Client: The target is a PhoU domain-containing protein, or possibly one domain of it: MSQMTEINSAFQETLSRRFEIVYAYRDLISNVERLSEHAMSLARGANAELGPGMSDLAVALSSLAESARLRDTK

The starting minibinder is: SKKEEKEEFFEILQKLAKNLGDEDAEELLKELEDDDDELDIEAVFEALEEVDEAVEEAKEEGDIDEEEIKEIVKALIVAAAAIGLIILAAD

Predicted starting complex, target first:
């Protein structure tokens, strides 16, 4: 009984990890886009030294997300 | 090529770290770029969550000094570097 419970728990953890890995990659793409939005928002509030660099990073992150989406097509 | 894309991406990060004036961030970027070890994707998500929390807290406070902005930018640089390593990894 306790051994059956442990086996079931290990199975559920394995499934959870698999969902996390698959979900994590798709979530990573969404997070890259959100990070790009953060960089652009900070660029608007940043001083003259940081603003252009933050804007360049926002564009680069947006391009990276698009590349990642194309690669996710299997 | 992915190697060229990675170099261009890290060049953007290095310029930003230089403008930030943070030598620790510059050195960390060099270590990350040269590191051949695989990144733990969960550690990457933890770094991204830290950036999200810092940015959201900054928006809610509305009164953020220059040092807090620099810390947020540094965290953003590190998270972006980690993302670049995962997506632009060479095979």
């Amino acid at each position: 009984m306790s051994q059956m419970t442990e086996i079931n728990s290990a199975f559920q953890e394995t499934l959870s990890r698999r969902f996390e890995i698959v979900y994590a990659y798709r979530d990573l793409i969404s997070n890259v886009e959100r990070l790009s939005e953060h960089a652009m928002s900070l660029a608007r509030g940043a001083n003259a030294e940081l603003g252009p660099g933050m804007s360049d990073l926002a564009v680069a992150l947006s391009s990276l997300a698009e590349s990642a989406r194309l690669r996710d097509t299997k | 090529s992915k190697k060229e894309e990675k170099e261009e991406f890290f060049e953007i990060l290095q310029k930003l770290a230089k403008n930030l004036g943070d030598e620790d961030a510059e050195e960390l970027l060099k270590e990350l770029e040269d590191d051949d070890d695989e990144l733990d994707i969960e550690a990457v998500f933890e770094a991204l969550e830290e950036v999200d929390e810092a940015v959201e807290e900054a928006k809610e406070e509305g009164d953020i000094d220059e040092e807090e902005i620099k810390e947020i930018v540094k965290a953003l640089i590190v998270a972006a570097a980690a993302i670049g390593l995962i997506i632009l990894a060479a095979d």

Consultant: Every structure and outcome here is a prediction from modeled complexes, not a measurement.

Client: What does D52K/I83A do in the first round?

Consultant: It gives a predicted loss. Binder Asp52, on helix 3, forms a salt bridge with target Arg34 and a hydrogen bond with His38, while binder Ile83, on helix 4, rests against target Val32. The variant cannot be placed reliably. Lysine probably repels Arg34, though the two mutations can't be separated here.

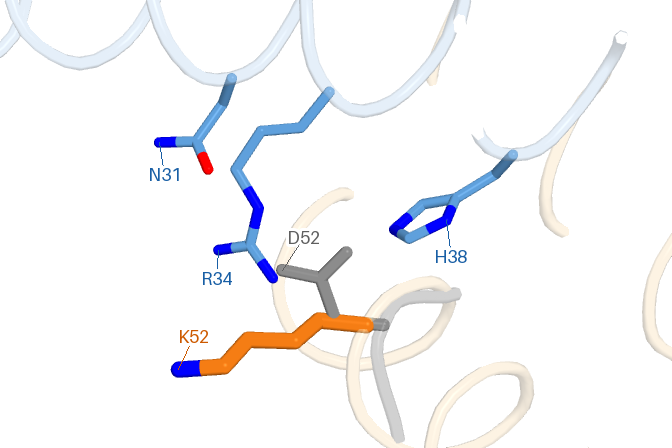
D52K beside target Asn31, Arg34 and His38, with the old side chain gray, the new one orange and target residues blue. These views use one predicted model apiece and draw its polar contacts as dashes; the text follows the consensus of the predictions, so the two can differ.

Client: How does L16Q/D52T fare?

Consultant: It is predicted to bind more weakly than the starting design, with no dependable pose. Binder Leu16, on helix 1, lies against target Gly53 and Met54, a nonpolar surface that may suit glutamine poorly. Threonine at 52 also gives up the charge that pairs with target Arg34. Either could be responsible.

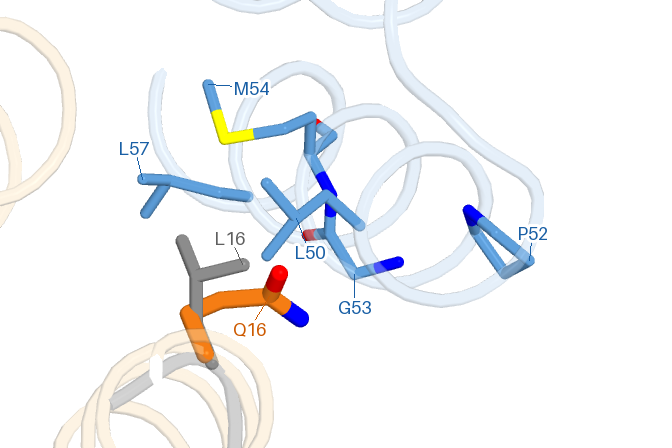
L16Q laid onto the earlier design's pose, near target Leu50, Gly53, Met54 and Leu57.

Client: And I12F/L48E?

Consultant: That pair is predicted to be harmful. Binder Ile12 sits against target Asp56 and Leu57, and binder Leu48 against target Asn31. No clear arrangement emerges for the variant, so I can only infer that phenylalanine crowds its site, or that glutamate loses water on burial without finding a compensating charge.

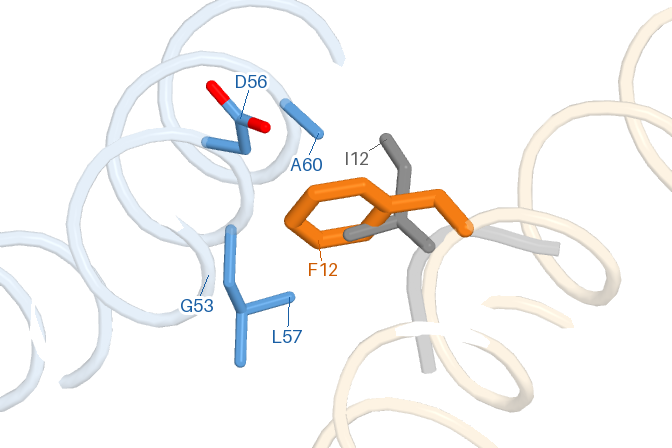
I12F laid onto the earlier design's pose, near target Gly53, Asp56, Leu57 and Ala60.

Client: What about L16F/L48E?

Consultant: The predicted loss is large, and the pose is uncertain. Binder Leu16 fits over target Gly53 and Met54, where the helices may run too close for an aromatic ring. Glutamate again replaces the leucine facing target Asn31 and could share the blame. The starting design remains the incumbent.

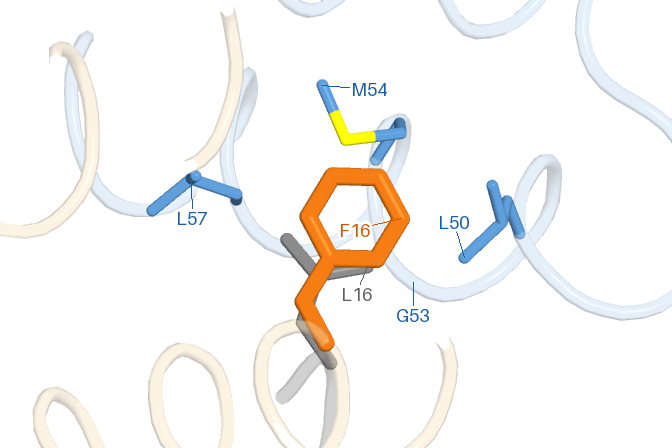
L16F laid onto the earlier design's pose, near target Leu50, Gly53, Met54 and Leu57.

Client: What happens with L48V alone?

Consultant: The design is more likely to bind, by the model, and becomes the incumbent. Valine keeps leucine's contact with target Asn31, and new packing appears nearby: binder Ile41 meets target Leu28, binder Val51 meets target His38, and binder Ala79 meets target Leu35. A shorter side chain that is still nonpolar seems to let the helices settle closer.

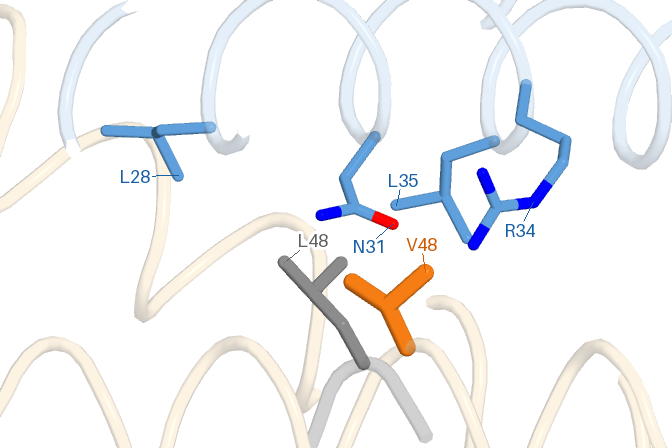
L48V among target Leu28, Asn31, Arg34 and Leu35.

Client: How does L13M/L20K compare with that incumbent?

Consultant: It is predicted to bind far more weakly. These helix 1 leucines each meet a target leucine, binder Leu13 touching Leu57 and binder Leu20 touching Leu50. The variant has no trustworthy pose. Putting a charge against Leu50 looks the harsher change, but the more flexible methionine may contribute.

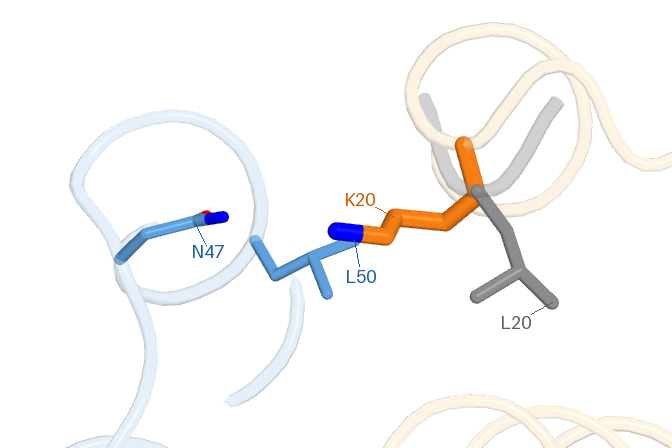
L20K laid onto the earlier design's pose, near target Asn47 and Leu50.

Client: What does D52K do by itself?

Consultant: It is predicted to be very harmful, and this time one mutation accounts for the result. Aspartate pairs with target Arg34 and hydrogen-bonds to His38; with lysine, the model finds no convincing complex. The likely reason is that an attraction becomes a repulsion between two positive side chains.

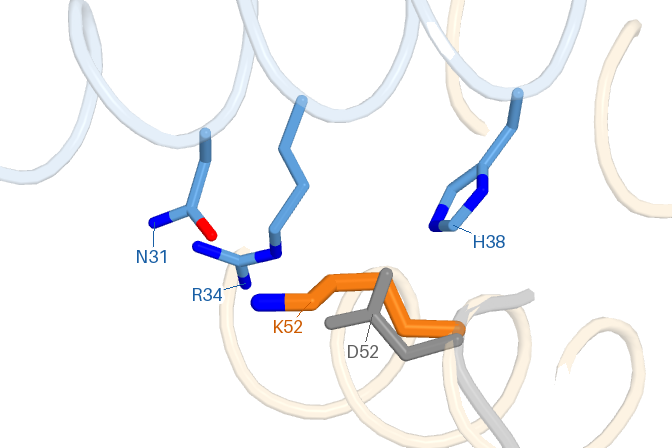
D52K laid onto the earlier design's pose, near target Asn31, Arg34 and His38.

Client: And D52K/I86A?

Consultant: A large predicted loss follows, with the placement again unresolved. Besides reversing the charge facing target Arg34, this shortens binder Ile86, which leans on target Leu28. Since D52K is so damaging alone, the round says little about alanine at 86.

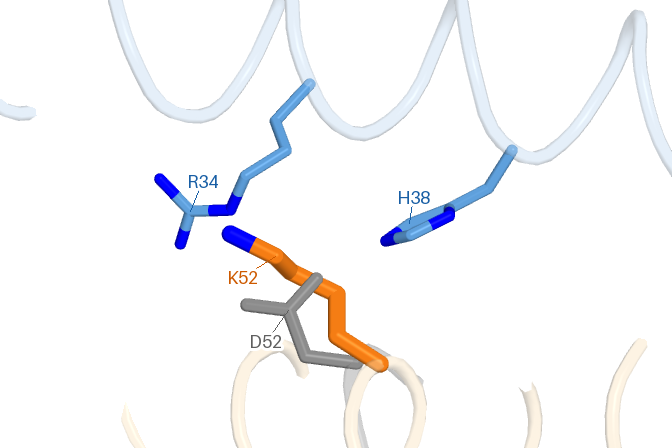
D52K laid onto the earlier design's pose, near target Arg34 and His38.

Client: What comes of V48T/I87Q?

Consultant: The variant is much less likely to bind, by the model. Binder Val48 touches target Asn31, and binder Ile87, on helix 4, nestles among target Leu28, Leu64 and Ala68. Both replacements add polar groups, and neither yields contacts I can trust. Glutamine seems ill suited to that greasy patch, although threonine's hydroxyl may also carry a cost.

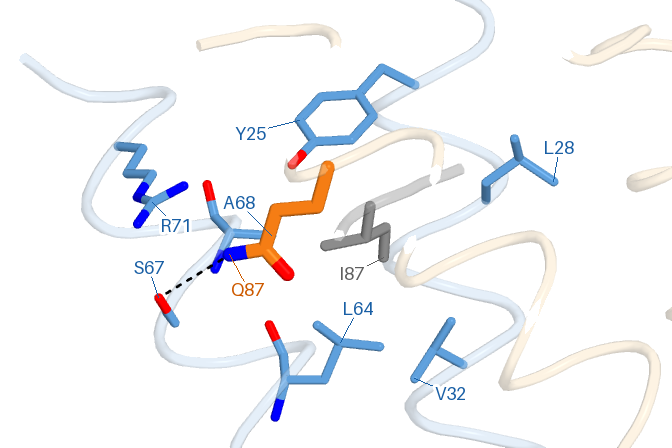
I87Q with surrounding target residues including Leu28, Val32, Leu64 and Ala68.

Client: How does N19I/V73M turn out?

Consultant: It brings a predicted gain and becomes the incumbent, retaining Val48. Binder residue 19 trades a hydrogen bond to the backbone of target Glu49 for packing against Glu49 and Leu50. Binder Val73 reaches only target Met54, whereas methionine also reaches Leu42 and Leu50. Other contacts shift, with binder Leu16 gaining target Leu57 and binder Leu76 exchanging target Leu35 for His38. Better coverage of the nonpolar patch around Leu50 plausibly explains the gain, but neither mutation is tested alone.

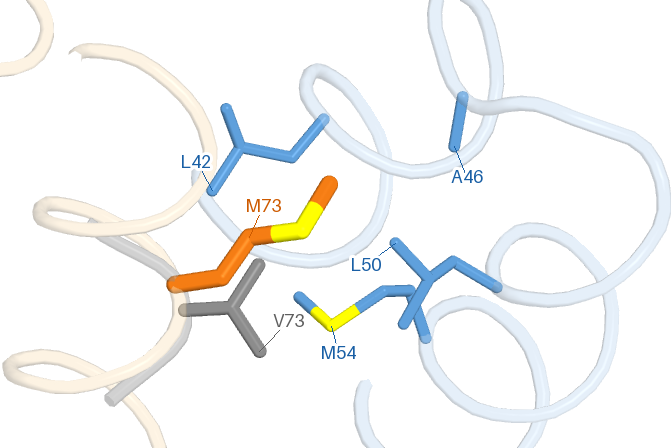
V73M among target Leu42, Ala46, Leu50 and Met54.

Client: What is the prediction for I72E/I86A?

Consultant: It is predicted to bind much more weakly, without a well-defined pose. Binder Ile72 only grazes target Leu42, while binder Ile86 rests on target Leu28. A charge beside Leu42, lost packing at Leu28, or a disturbance of the binder's own helix 4 could each matter.

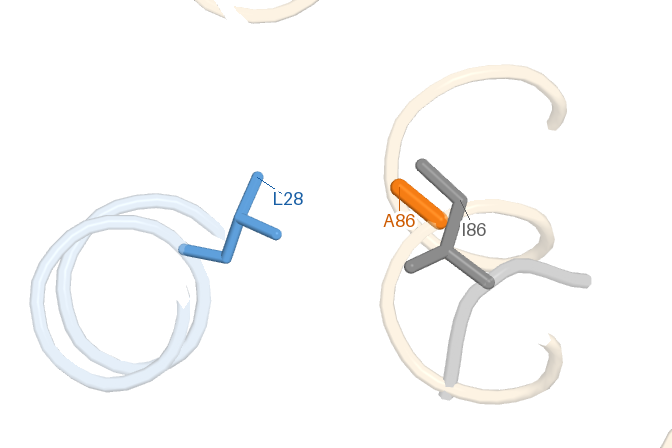
I86A next to target Leu28.

Client: And K2D, at the start of helix 1?

Consultant: It is predicted to be harmless, with no real gain, so the incumbent stays. Binder Lys2 puts a positive charge near target Arg71. Aspartate forms a salt bridge there instead, and binder Glu5 forms one too. Those favorable contacts don't explain the flat result; perhaps charge pairs at this edge are too exposed to water to add much.

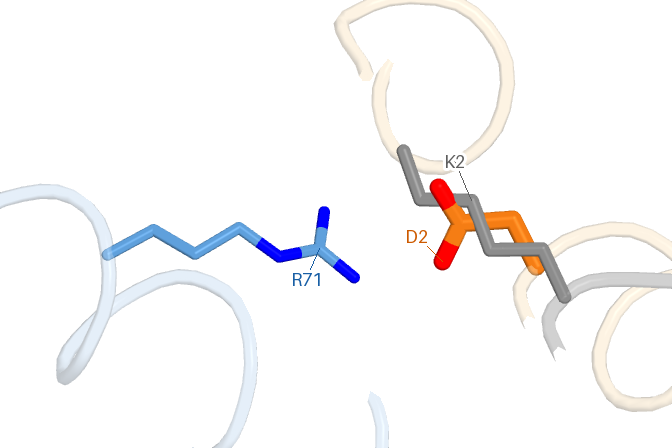
K2D next to target Arg71.

Client: What about I41Y/I72E?

Consultant: The pair is predicted to be very harmful, leaving the binder's position in doubt. Binder Ile41 just brushes target Ala24, as binder Ile72 does target Leu42, so lost contacts hardly explain it. Tyrosine may be too bulky. Glutamate at 72 also recurs from an earlier large loss, which makes it a suspect without proving the case.

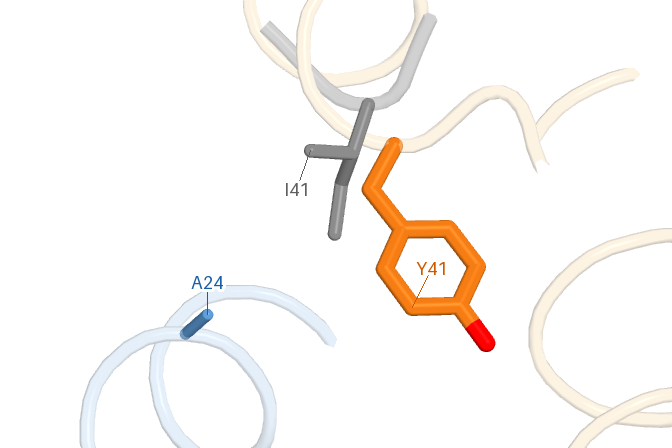
I41Y laid onto the earlier design's pose, near target Ala24.

Client: How does I19K do?

Consultant: Predicted binding is about unchanged, and the incumbent keeps Ile19. Isoleucine lies against target Glu49 and Leu50, which lysine only skims, making no salt bridge. Some helix 4 contacts shift as well. This tolerance suggests that position 19 is peripheral, and that Met73 may supply more of their joint gain.

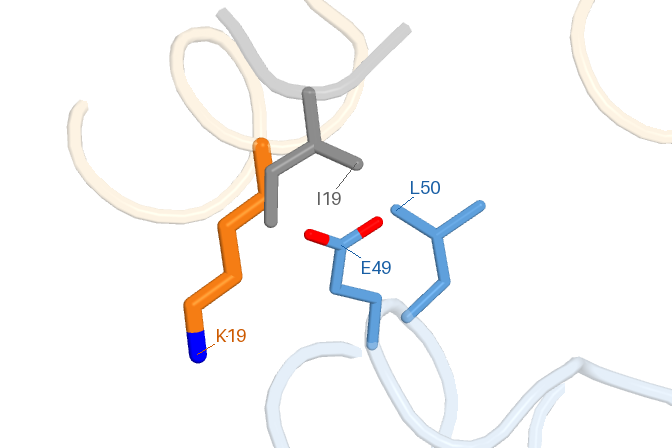
I19K beside target Glu49 and Leu50.

Client: What does F9I/L76V give?

Consultant: It is less likely to bind, by the model. Binder Phe9 spans target Leu57, Ala60, Leu61 and Leu64, but isoleucine keeps only Leu64. Binder Leu76 meets target His38, Ala39 and Met54, whereas valine touches just Leu35. Binder Ile87 also loses its backbone hydrogen bond to target Arg71. New polar contacts from binder Glu5 to target Ser67 and Arg71 apparently cannot make up for the thinner packing.

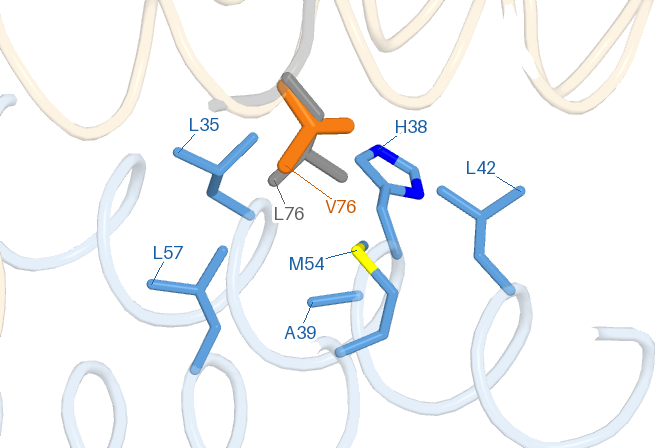
L76V with nearby target residues including Leu35, His38, Ala39 and Met54.

Client: And F9M/L16M?

Consultant: That is a large predicted loss, with no settled pose. Binder Phe9 covers the target surface from Leu57 to Leu64, and binder Leu16 fits against target Gly53, Met54 and Leu57. Both replacements remain nonpolar, so shape probably matters too: flexible methionine may fill one or both sites less well.

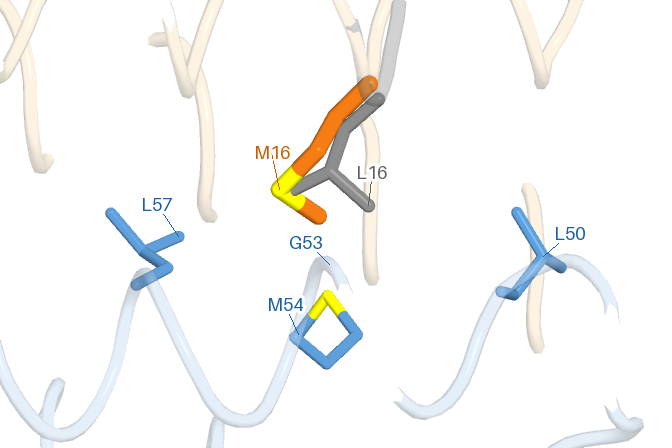
L16M laid onto the earlier design's pose, near target Leu50, Gly53, Met54 and Leu57.

Client: What happens with E5M/I83A?

Consultant: The pair is predicted to be helpful and becomes the incumbent. Binder Glu5 has no stable target contact, and methionine lightly touches target Leu64. Binder Ile83 presses on target Leu28, Asn31 and Val32, while alanine only grazes Leu28 and Val32. Meanwhile binder Ile41 regains target Leu28, and binder Ala90 meets target Tyr25. Less bulk at 83 may let its neighbors approach, though the credit can't be divided. Alanine's acceptance here also points to D52K as the trouble in the first round.

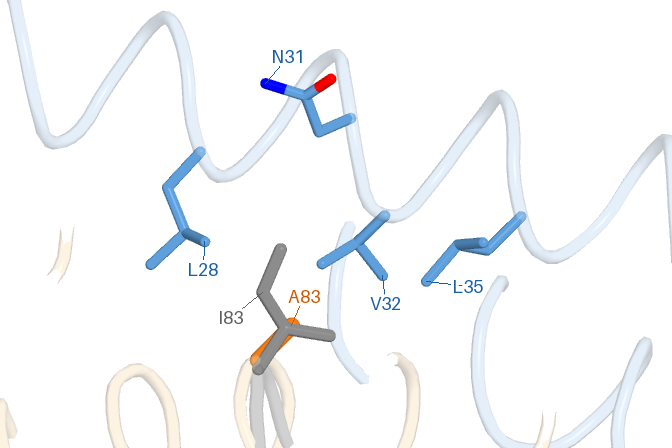
I83A among target Leu28, Asn31, Val32 and Leu35.

Client: Which design is best overall?

Consultant: That one, carrying E5M/N19I/L48V/V73M/I83A. It is predicted to bind far more tightly than the starting design, with a confidently modeled interface. Its sequence is: SKKEMKEEFFEILQKLAKILGDEDAEELLKELEDDDDELDIEAVFEAVEEVDEAVEEAKEEGDIDEEEIKEIMKALIVAAAAAGLIILAAD

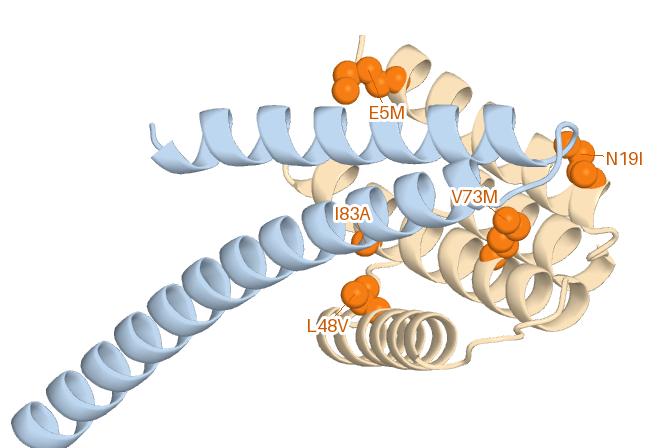
The whole final complex, with the target pale blue, the binder pale orange and the side chains that differ from the start as orange spheres.

Client: So what does this target want from a binder?

Consultant: The predictions favor a broad, closely fitted nonpolar face with an acidic anchor. That anchor is binder Asp52, facing target Arg34 and His38. On binder helix 1, they favor aromatic Phe9 over target Leu57 through Leu64, with Ile12, Leu13, Leu16 and Leu20 covering the stretch from target Leu50 to Leu57. On helix 4, they favor long Met73 reaching target Leu42, Leu50 and Met54, Leu76 against target His38, Ala39 and Met54, and Ile86 and Ile87 near target Leu28. Small nonpolar side chains suit binder position 48, facing target Asn31 and Leu35, and perhaps position 83. Positions 2 and 19 appear more forgiving.

The clearest thing to avoid is lysine at binder position 52. The predictions also discourage polar or charged residues at 16, 20, 48, 72 and 87, aromatic bulk at 12, 16 and 41, and smaller or more flexible replacements for Phe9, Leu16 and Leu76, though those warnings all rest on paired mutations.